Mutating a nanobody against 60S ribosomal protein L37

The target is 60S ribosomal protein L37, from a viral metagenome.

Target sequence: MATHTKRRKSVTRGWRKQAPGKHQRTTMRKRCGKKCFLGAKGRFPICKKQTCKVDKRGVYAAFIRARQWGHSAIAKKAKKTLRKIRSMTQKRQ

Starting nanobody, numbered sequentially rather than by an antibody scheme: QLQLVESGGGLVQAGGSMRLSCAASRNIAGLLVGWHRQAPGKQRELVAKIKGTSTSYADSVKGRFTISRDNTKNTVYLQMNSLKVEDTAVYYCAAFNLDTQDFYWGQGTQVTVSS

A model of the two together, with the target as the first chain:
Amino acid sequence: MATHTKRRKSVTRGWRKQAPGKHQRTTMRKRCGKKCFLGAKGRFPICKKQTCKVDKRGVYAAFIRARQWGHSAIAKKAKKTLRKIRSMTQKRQ
Amino acid sequence: QLQLVESGGGLVQAGGSMRLSCAASRNIAGLLVGWHRQAPGKQRELVAKIKGTSTSYADSVKGRFTISRDNTKNTVYLQMNSLKVEDTAVYYCAAFNLDTQDFYWGQGTQVTVSS
Repeated sequence: MATHTKRRKSVTRGWRKQAPGKHQRTTMRKRCGKKCFLGAKGRFPICKKQTCKVDKRGVYAAFIRARQWGHSAIAKKAKKTLRKIRSMTQKRQ
Repeated sequence: QLQLVESGGGLVQAGGSMRLSCAASRNIAGLLVGWHRQAPGKQRELVAKIKGTSTSYADSVKGRFTISRDNTKNTVYLQMNSLKVEDTAVYYCAAFNLDTQDFYWGQGTQVTVSS
């Protein structure tokens, strides 16, 4: 039982297990199209593996990596996507 | 698995120069490799990156720092000239595979620039 191996408290917790692998990204590029990838060639995936469903943890992971490595356009796309997800889940009246 | 080991850090006088090395445990051709730094109380920031022959630098170091690589030695270098006190930080080598999304950090090397 590995319950003492606590992972860092982060906005991307659990994403590594849900992120698509290389083979899955190939299939998802055909099935889901550009909405699941912020970069070319299946790079910076943001959908849960084997789905076309955007996962906010994946968007945060892409944002972190894009900022970390100076990919400004991808970082902007990630930020825009996070704002869209936030507005869709809020009940404003 | 890829291990990255930095060396070459230490104490240097402002205006001086220092060269950092990052030795990789295996072939780094095709990877995006770079140097990040973390000053006390600040977040880690990208300083320089190289992929193939393409290089890029943070505005704060442009013209003073030069990143280079020797793929036959699996080593990436950071030549730092005209050092400023503001360059004081722990410098980390990092590598990123754009295709697999795997990333790797070194343990870091301290650079201290005294006035």

All structures and changes in binding described here are computed predictions, not measurements.

Round 1 applies L32V, F96L and F103I to the starting nanobody, our initial reference, and is predicted to impair binding. In CDR3, F96 lies against the target's F44, R65 and W69, whereas L96 reaches only W69. I103 keeps its predecessor's contact with target R65 and adds W69, and V32 in CDR1 stays on W69. All three side chains shrink, so looser packing is a plausible cause, though no one mutation can be blamed. The reference stays.

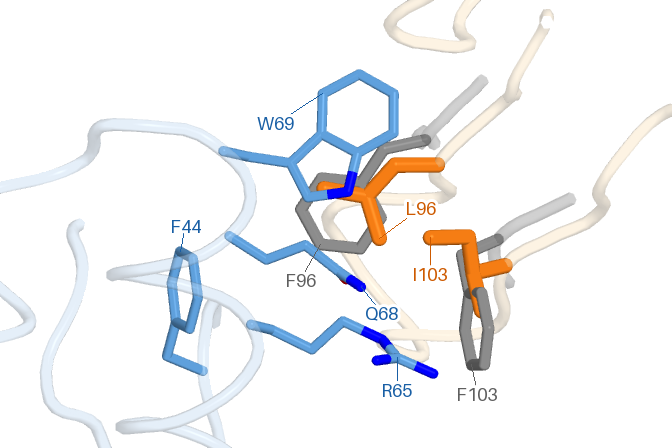
F103I and F96L near target F44, R65, Q68 and W69, with old side chains in gray, new ones in orange and target residues in blue. Each close-up shows one of several predicted models, with close polar atoms joined by dashes; the text goes by what most predictions agree on, which may be fewer bonds.

Round 2 combines G30N, F96L and F103Q, leaving predicted binding about the same. L96 again loses the target's F44 but retains R65 and W69. Q103 still rests on target R65 and adds hydrogen bonds to Q68 and W69, so gains may offset losses. Position 30 in CDR1 makes no lasting contact either way. None of these mutations is kept.

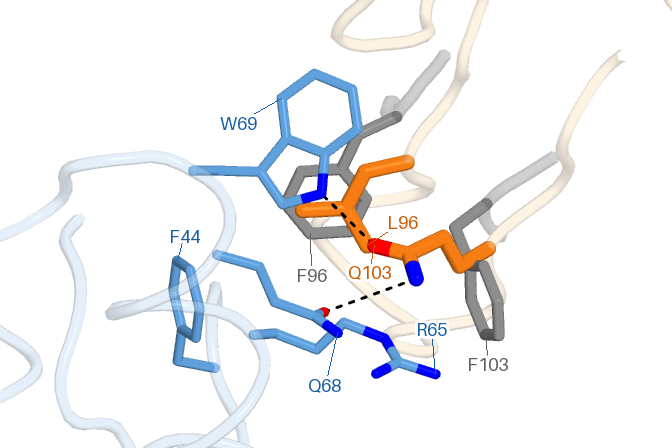
F103Q and F96L beside target F44, R65, Q68 and W69.

In round 3, D99G is predicted to improve binding. The backbone of D99 in CDR3 hydrogen-bonds to target R25, while glycine only grazes R25, G42 and P45. The gains appear nearby: the nanobody's L98 forms a backbone-to-backbone hydrogen bond with target F44, and its Q101 bonds to target W15 and the backbone of P45. Glycine allows backbone angles that other residues resist, which may let the loop settle more closely. This design becomes the reference.

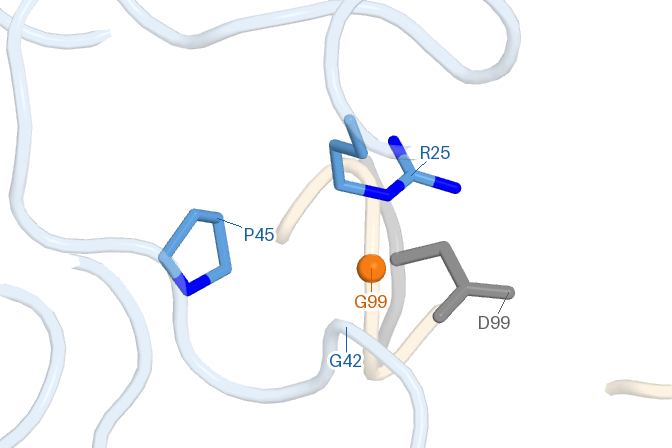
D99G near target R25, G42 and P45, with the old nanobody laid onto the new pose.

Round 4 tests F96Q, which is predicted to impair binding severely. Glutamine keeps contact with the target's R65 and W69, even hydrogen-bonding to W69, but loses F44. The nanobody's Q101 also gives up its bond to target W15 and its packing against P45. A polar amide is probably a poor substitute for a hydrophobic group beside these aromatic rings, so F96 stays.

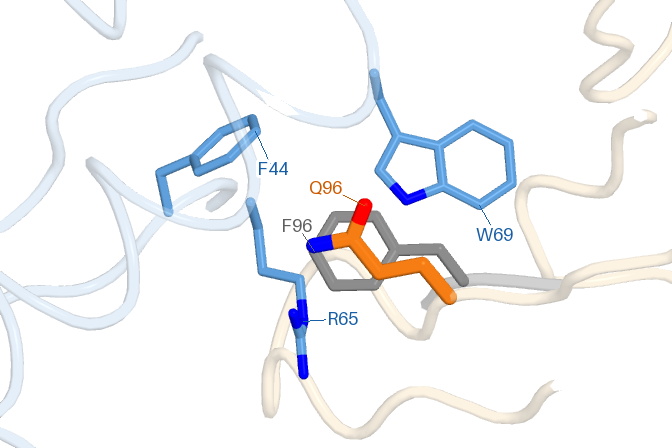
F96Q with target F44, R65 and W69.

Round 5 brings G34E, K49D and D102L, and predicted binding is greatly impaired. In the reference, G34 in CDR1 skims target W69, K49 in CDR2 leans on W69 and hydrogen-bonds to its backbone, and D102 in CDR3 forms a salt bridge with target R16. The variant cannot be placed reliably on the target, so its contacts are unknown. Removing those polar links or crowding W69 with acidic groups could be responsible. The set is discarded.

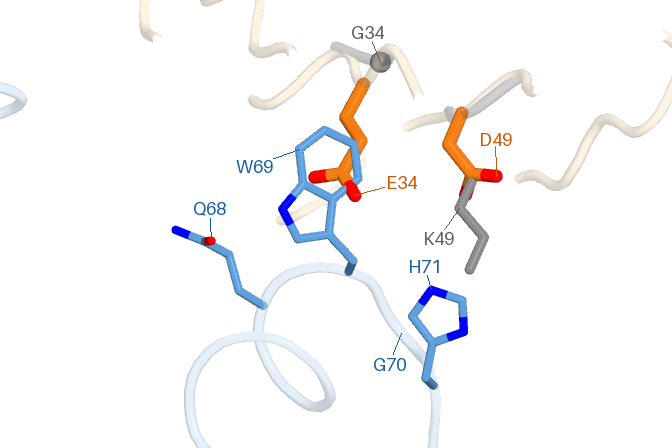
K49D and G34E near target Q68, W69, G70 and H71, with the variant laid onto the earlier design's pose.

In round 6, L98K, Q101L and F103S together are predicted to improve binding. Q101 had hydrogen-bonded to the target's W15 and P45; leucine instead nestles against F44, A61 and A62, with its backbone bonded to R65. K98 preserves the contacts with target R43 and F44 but brings a positive charge close to R43, and S103 makes only glancing contact where F103 lay on target R65. The backbone of G99 gains a bond to target R25. Matching leucine to a nonpolar patch is the likeliest benefit, although it is not tested alone. All three mutations enter the reference.

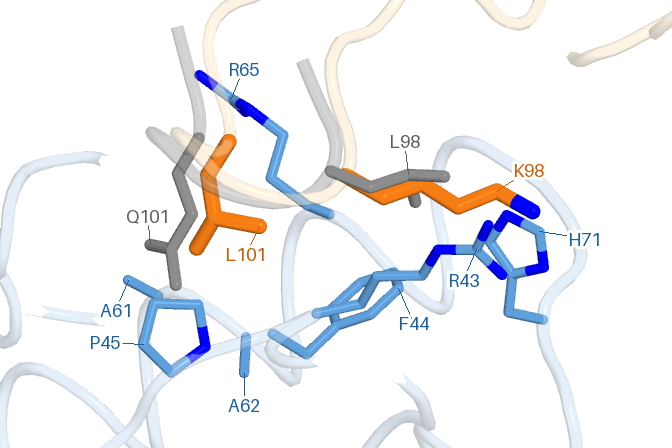
Q101L and L98K among target R43, F44, P45, A61, A62 and R65.

Round 7 introduces K51R, F96L and S103V, a set predicted to improve binding. Valine sits against the target's R65 and W69, which serine hardly reached. L96 holds the same pair while giving up F44, and position 51 in CDR2 remains a positive charge near target R43. The nanobody's L101 adds packing on target R65. F96L has now appeared in sets with three different outcomes, a reminder that a group's result cannot be assigned to one member. The reference takes all three mutations.

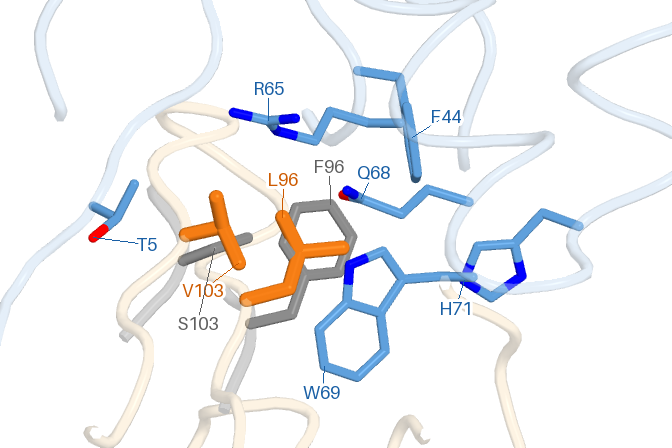
F96L and S103V beside target F44, R65, Q68 and W69.

With K49Y, R51E and K98W, round 8 is predicted to impair binding sharply. E51 turns a like-charge pairing with target R43 into a salt bridge. However, Y49 trades the hydrogen bond to the backbone of target W69 for packing on W69 and H71, and W98 lies on target R25 and R43, losing both packing and backbone pairing with F44. The pose shifts, perhaps to accommodate the bulky rings, and the salt bridge does not rescue the set. The reference is unchanged.

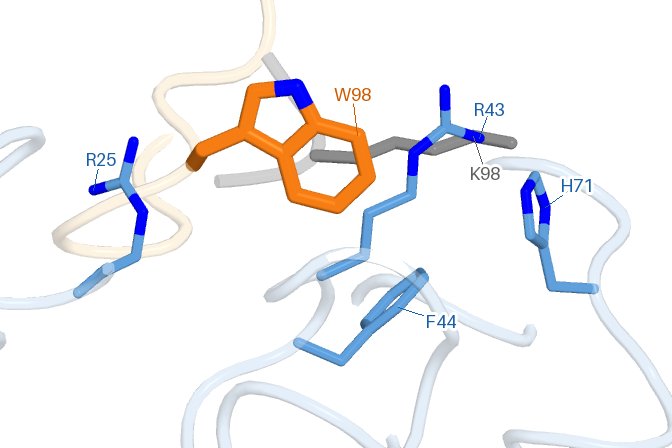
K98W with target R25, R43, F44 and H71.

Round 9 tries L32V, K98S and V103S, with little effect on predicted binding. S98 removes the charge beside target R43 while keeping the packing there and the backbone bond to F44. S103 exchanges packing on target R65 and W69 for a hydrogen bond to R65, and V32 still meets W69. Relief of repulsion may balance the loss of nonpolar surface. These mutations are not carried forward.

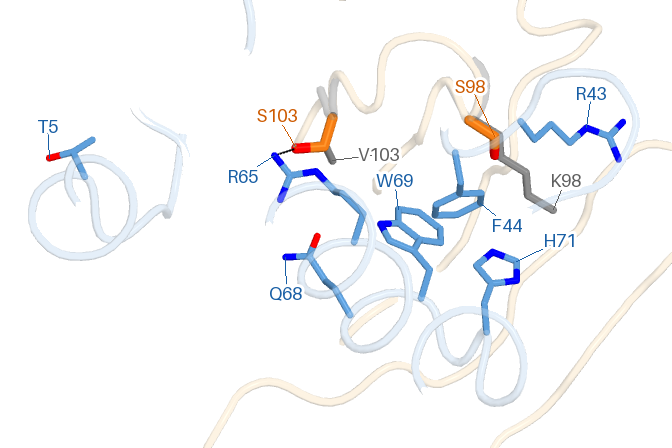
K98S and V103S near target R43, F44, R65, Q68 and W69.

Round 10 takes G30N alone, and predicted binding is essentially unchanged. Neither glycine nor asparagine engages the target consistently from this part of CDR1, so there is little to gain or lose. The reference keeps G30.

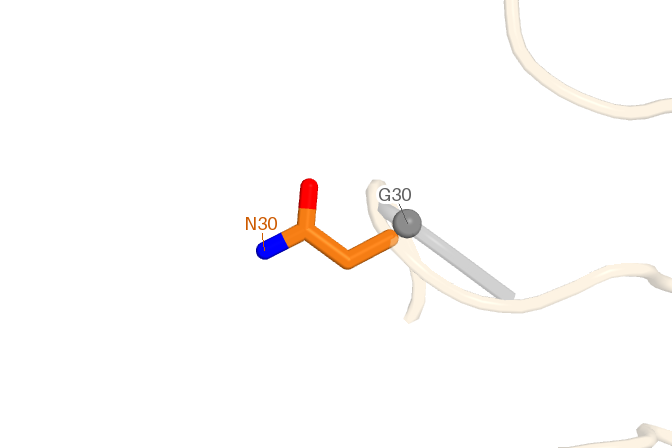
G30N, with no target residue close enough to be drawn.

L32K, in round 11, is predicted to impair binding. Like leucine, lysine lies against target W69, and it adds packing and a hydrogen bond with H71. Meanwhile, the nanobody's V103 loses its contact with W69. A charged group may disturb the hydrophobic cluster around that tryptophan by more than a new hydrogen bond repays. L32 is retained.

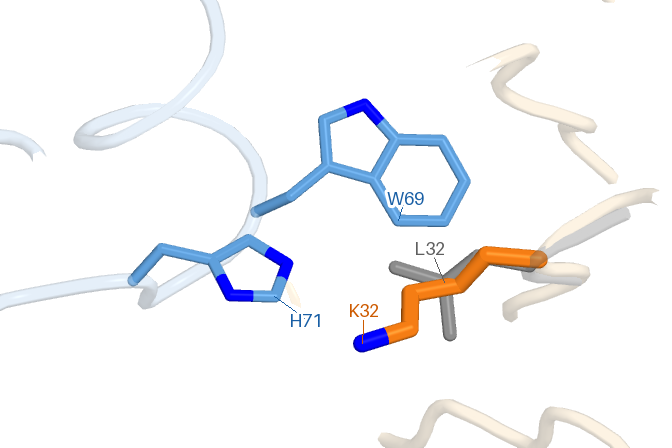
L32K beside target W69 and H71.

Round 12 makes L96I, L101S and Y104N, which are predicted to impair binding strongly. I96 still contacts the target's R65 and W69. S101 keeps the backbone bond to target R65 but loses leucine's packing on F44, A61, A62 and R65, and N104 lacks the tyrosine's contact with target H4. The pose shifts, and the nanobody's K98 comes away from target R43 and F44. Uncovering the nonpolar patch probably contributes, though the mutations cannot be separated. All are dropped.

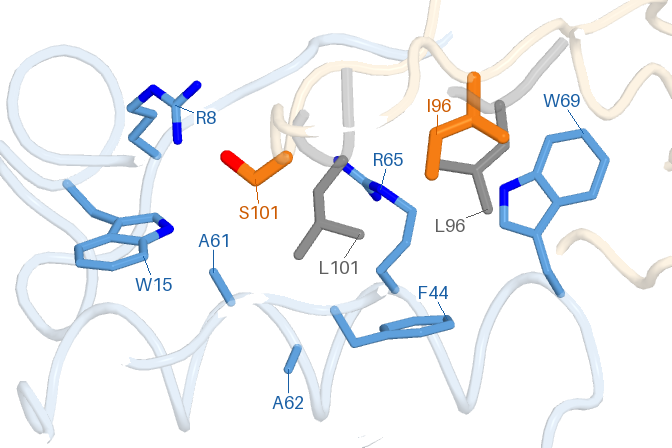
L101S and L96I among target F44, A61, A62, R65 and W69.

In round 13, the single mutation K98M is predicted to improve binding. Methionine keeps lysine's packing on target R43 and F44 and its backbone pairing with F44, but carries no charge. Since the two side chains are similarly long and flexible, relief of repulsion from R43 is the natural inference. M98 joins the reference.

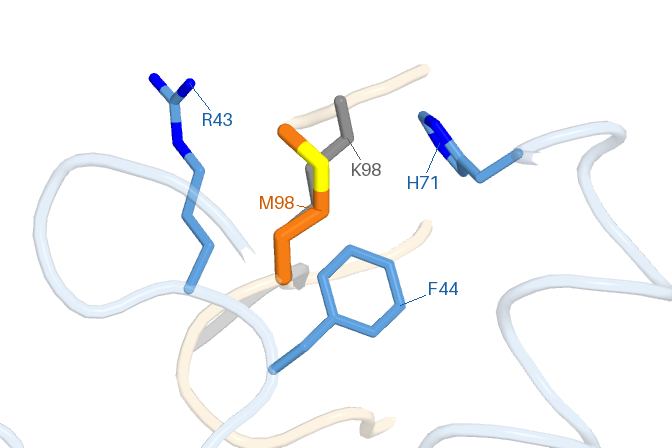
K98M with target R43, F44 and H71.

Round 14 follows with M98L, and predicted binding holds about level. Leucine makes the same contacts with target R43 and F44, although the nanobody's G99 loses its backbone bond to target R25. This suggests that methionine's advantage over lysine lies in being uncharged rather than in its particular shape. M98 stays.

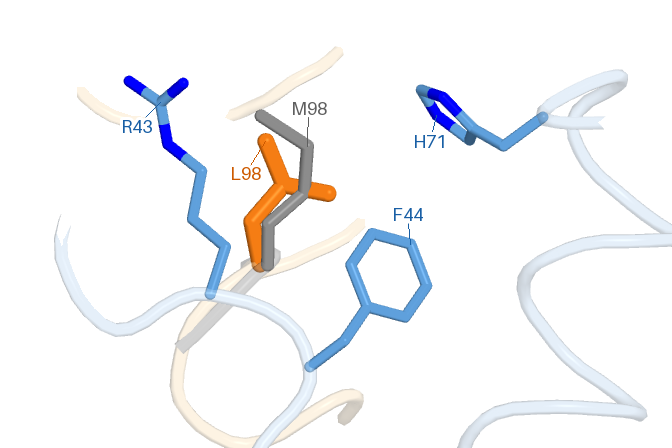
M98L with target R43, F44 and H71.

R51T, in round 15, makes no appreciable difference to predicted binding. Arginine puts a positive charge near target R43, whereas threonine has no persistent contact. Removing a like charge therefore seems to matter less here than at position 98, and the contacts do not show why. The reference keeps R51.

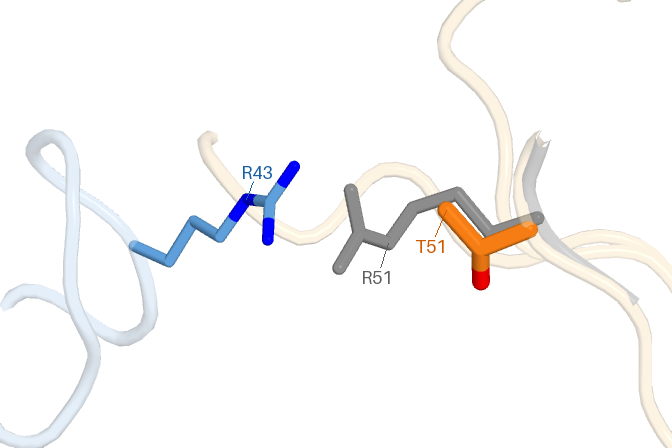
R51T near target R43.

Round 16 tests L101M, and binding is predicted to stay much the same. Methionine covers the target's F44, A61 and R65 and keeps the backbone bond to R65, missing only A62. The patch appears to accept another hydrophobic side chain of similar size. L101 remains.

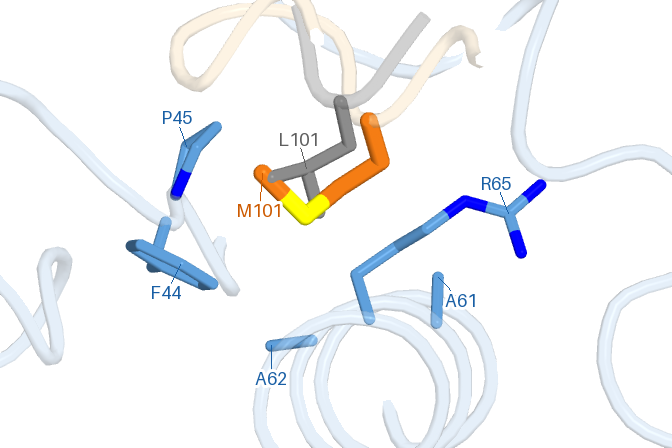
L101M among target F44, P45, A61, A62 and R65.

In round 17, V33I, A95V and D102W are predicted to impair binding. Positions 33 in CDR1 and 95 in CDR3 only brush target W69, before and after. W102 replaces the salt bridge to target R16 with packing on H4 and R16, and the nanobody's V103 loses contact with target W69. The missing charge pair is a plausible cause, but the two other enlarged side chains could also disturb local packing. The set is not adopted.

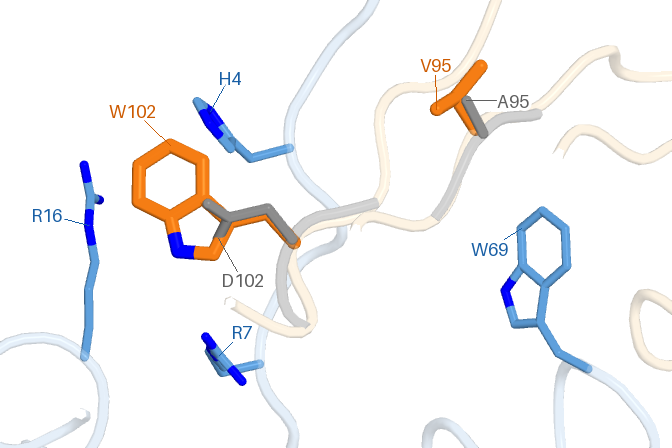
D102W and A95V near target H4, R7, R16 and W69.

Round 18 combines L32W, L101Y and D102Q, and predicted binding is comparable to the reference. W32 stays on target W69. Y101 covers leucine's patch, extends to target W15 and P45, and hydrogen-bonds to the backbone of P45. Against that, Q102 gives up the salt bridge with target R16, and M98 loses its backbone pairing with target F44. These changes may cancel, and the reference stands.

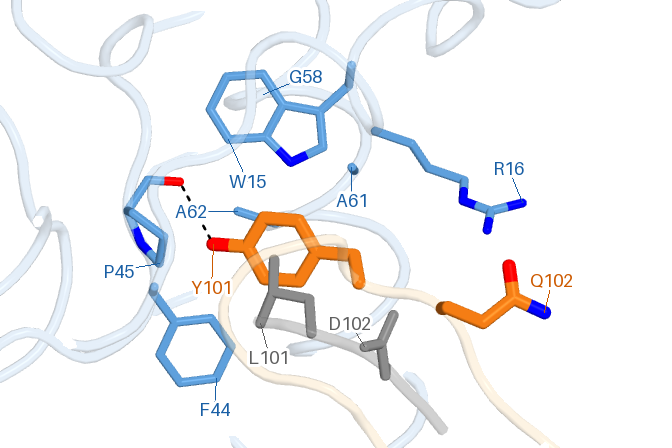
L101Y and D102Q among target W15, R16, F44, P45, A61 and A62.

The best design overall is the reference from round 13, carrying K51R, F96L, L98M, D99G, Q101L and F103V. Its interface is modelled with confidence, and it is predicted to bind far better than the starting nanobody.

Final sequence: QLQLVESGGGLVQAGGSMRLSCAASRNIAGLLVGWHRQAPGKQRELVAKIRGTSTSYADSVKGRFTISRDNTKNTVYLQMNSLKVEDTAVYYCAALNMGTLDVYWGQGTQVTVSS

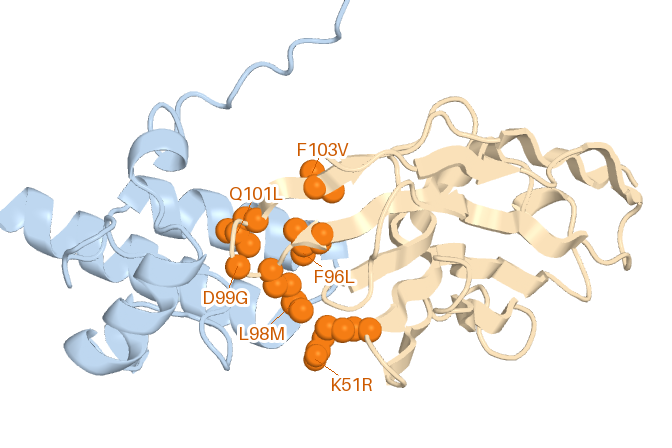
The whole final complex, with the target in pale blue, the nanobody in pale orange and side chains that differ from the start as orange spheres.

The predictions favor a binder that surrounds the target's W69 and neighboring R65 with mostly hydrophobic side chains. The nanobody's L32, L96 and V103 do this, supported at W69 by A94 and the framework residues H36 and L46. Position 101 is best served by a sizeable hydrophobic residue, such as leucine or methionine, over the target patch around F44 and A61. Position 98 favors uncharged methionine or leucine beside target R43, with its backbone paired to F44 and a glycine following at 99. The best design also preserves the hydrogen bond from K49 to the backbone of target W69 and the salt bridge from D102 to target R16, though neither is tested alone.

The predictions argue against glutamine at 96 and lysine at 32 or 98. Less directly, from combined mutations, they discourage serine at 101, acidic groups beside target W69, and bulky aromatics at 49 and 98. On this target, an added hydrogen bond or salt bridge is not expected to help if it comes at the cost of the packing around F44 and W69.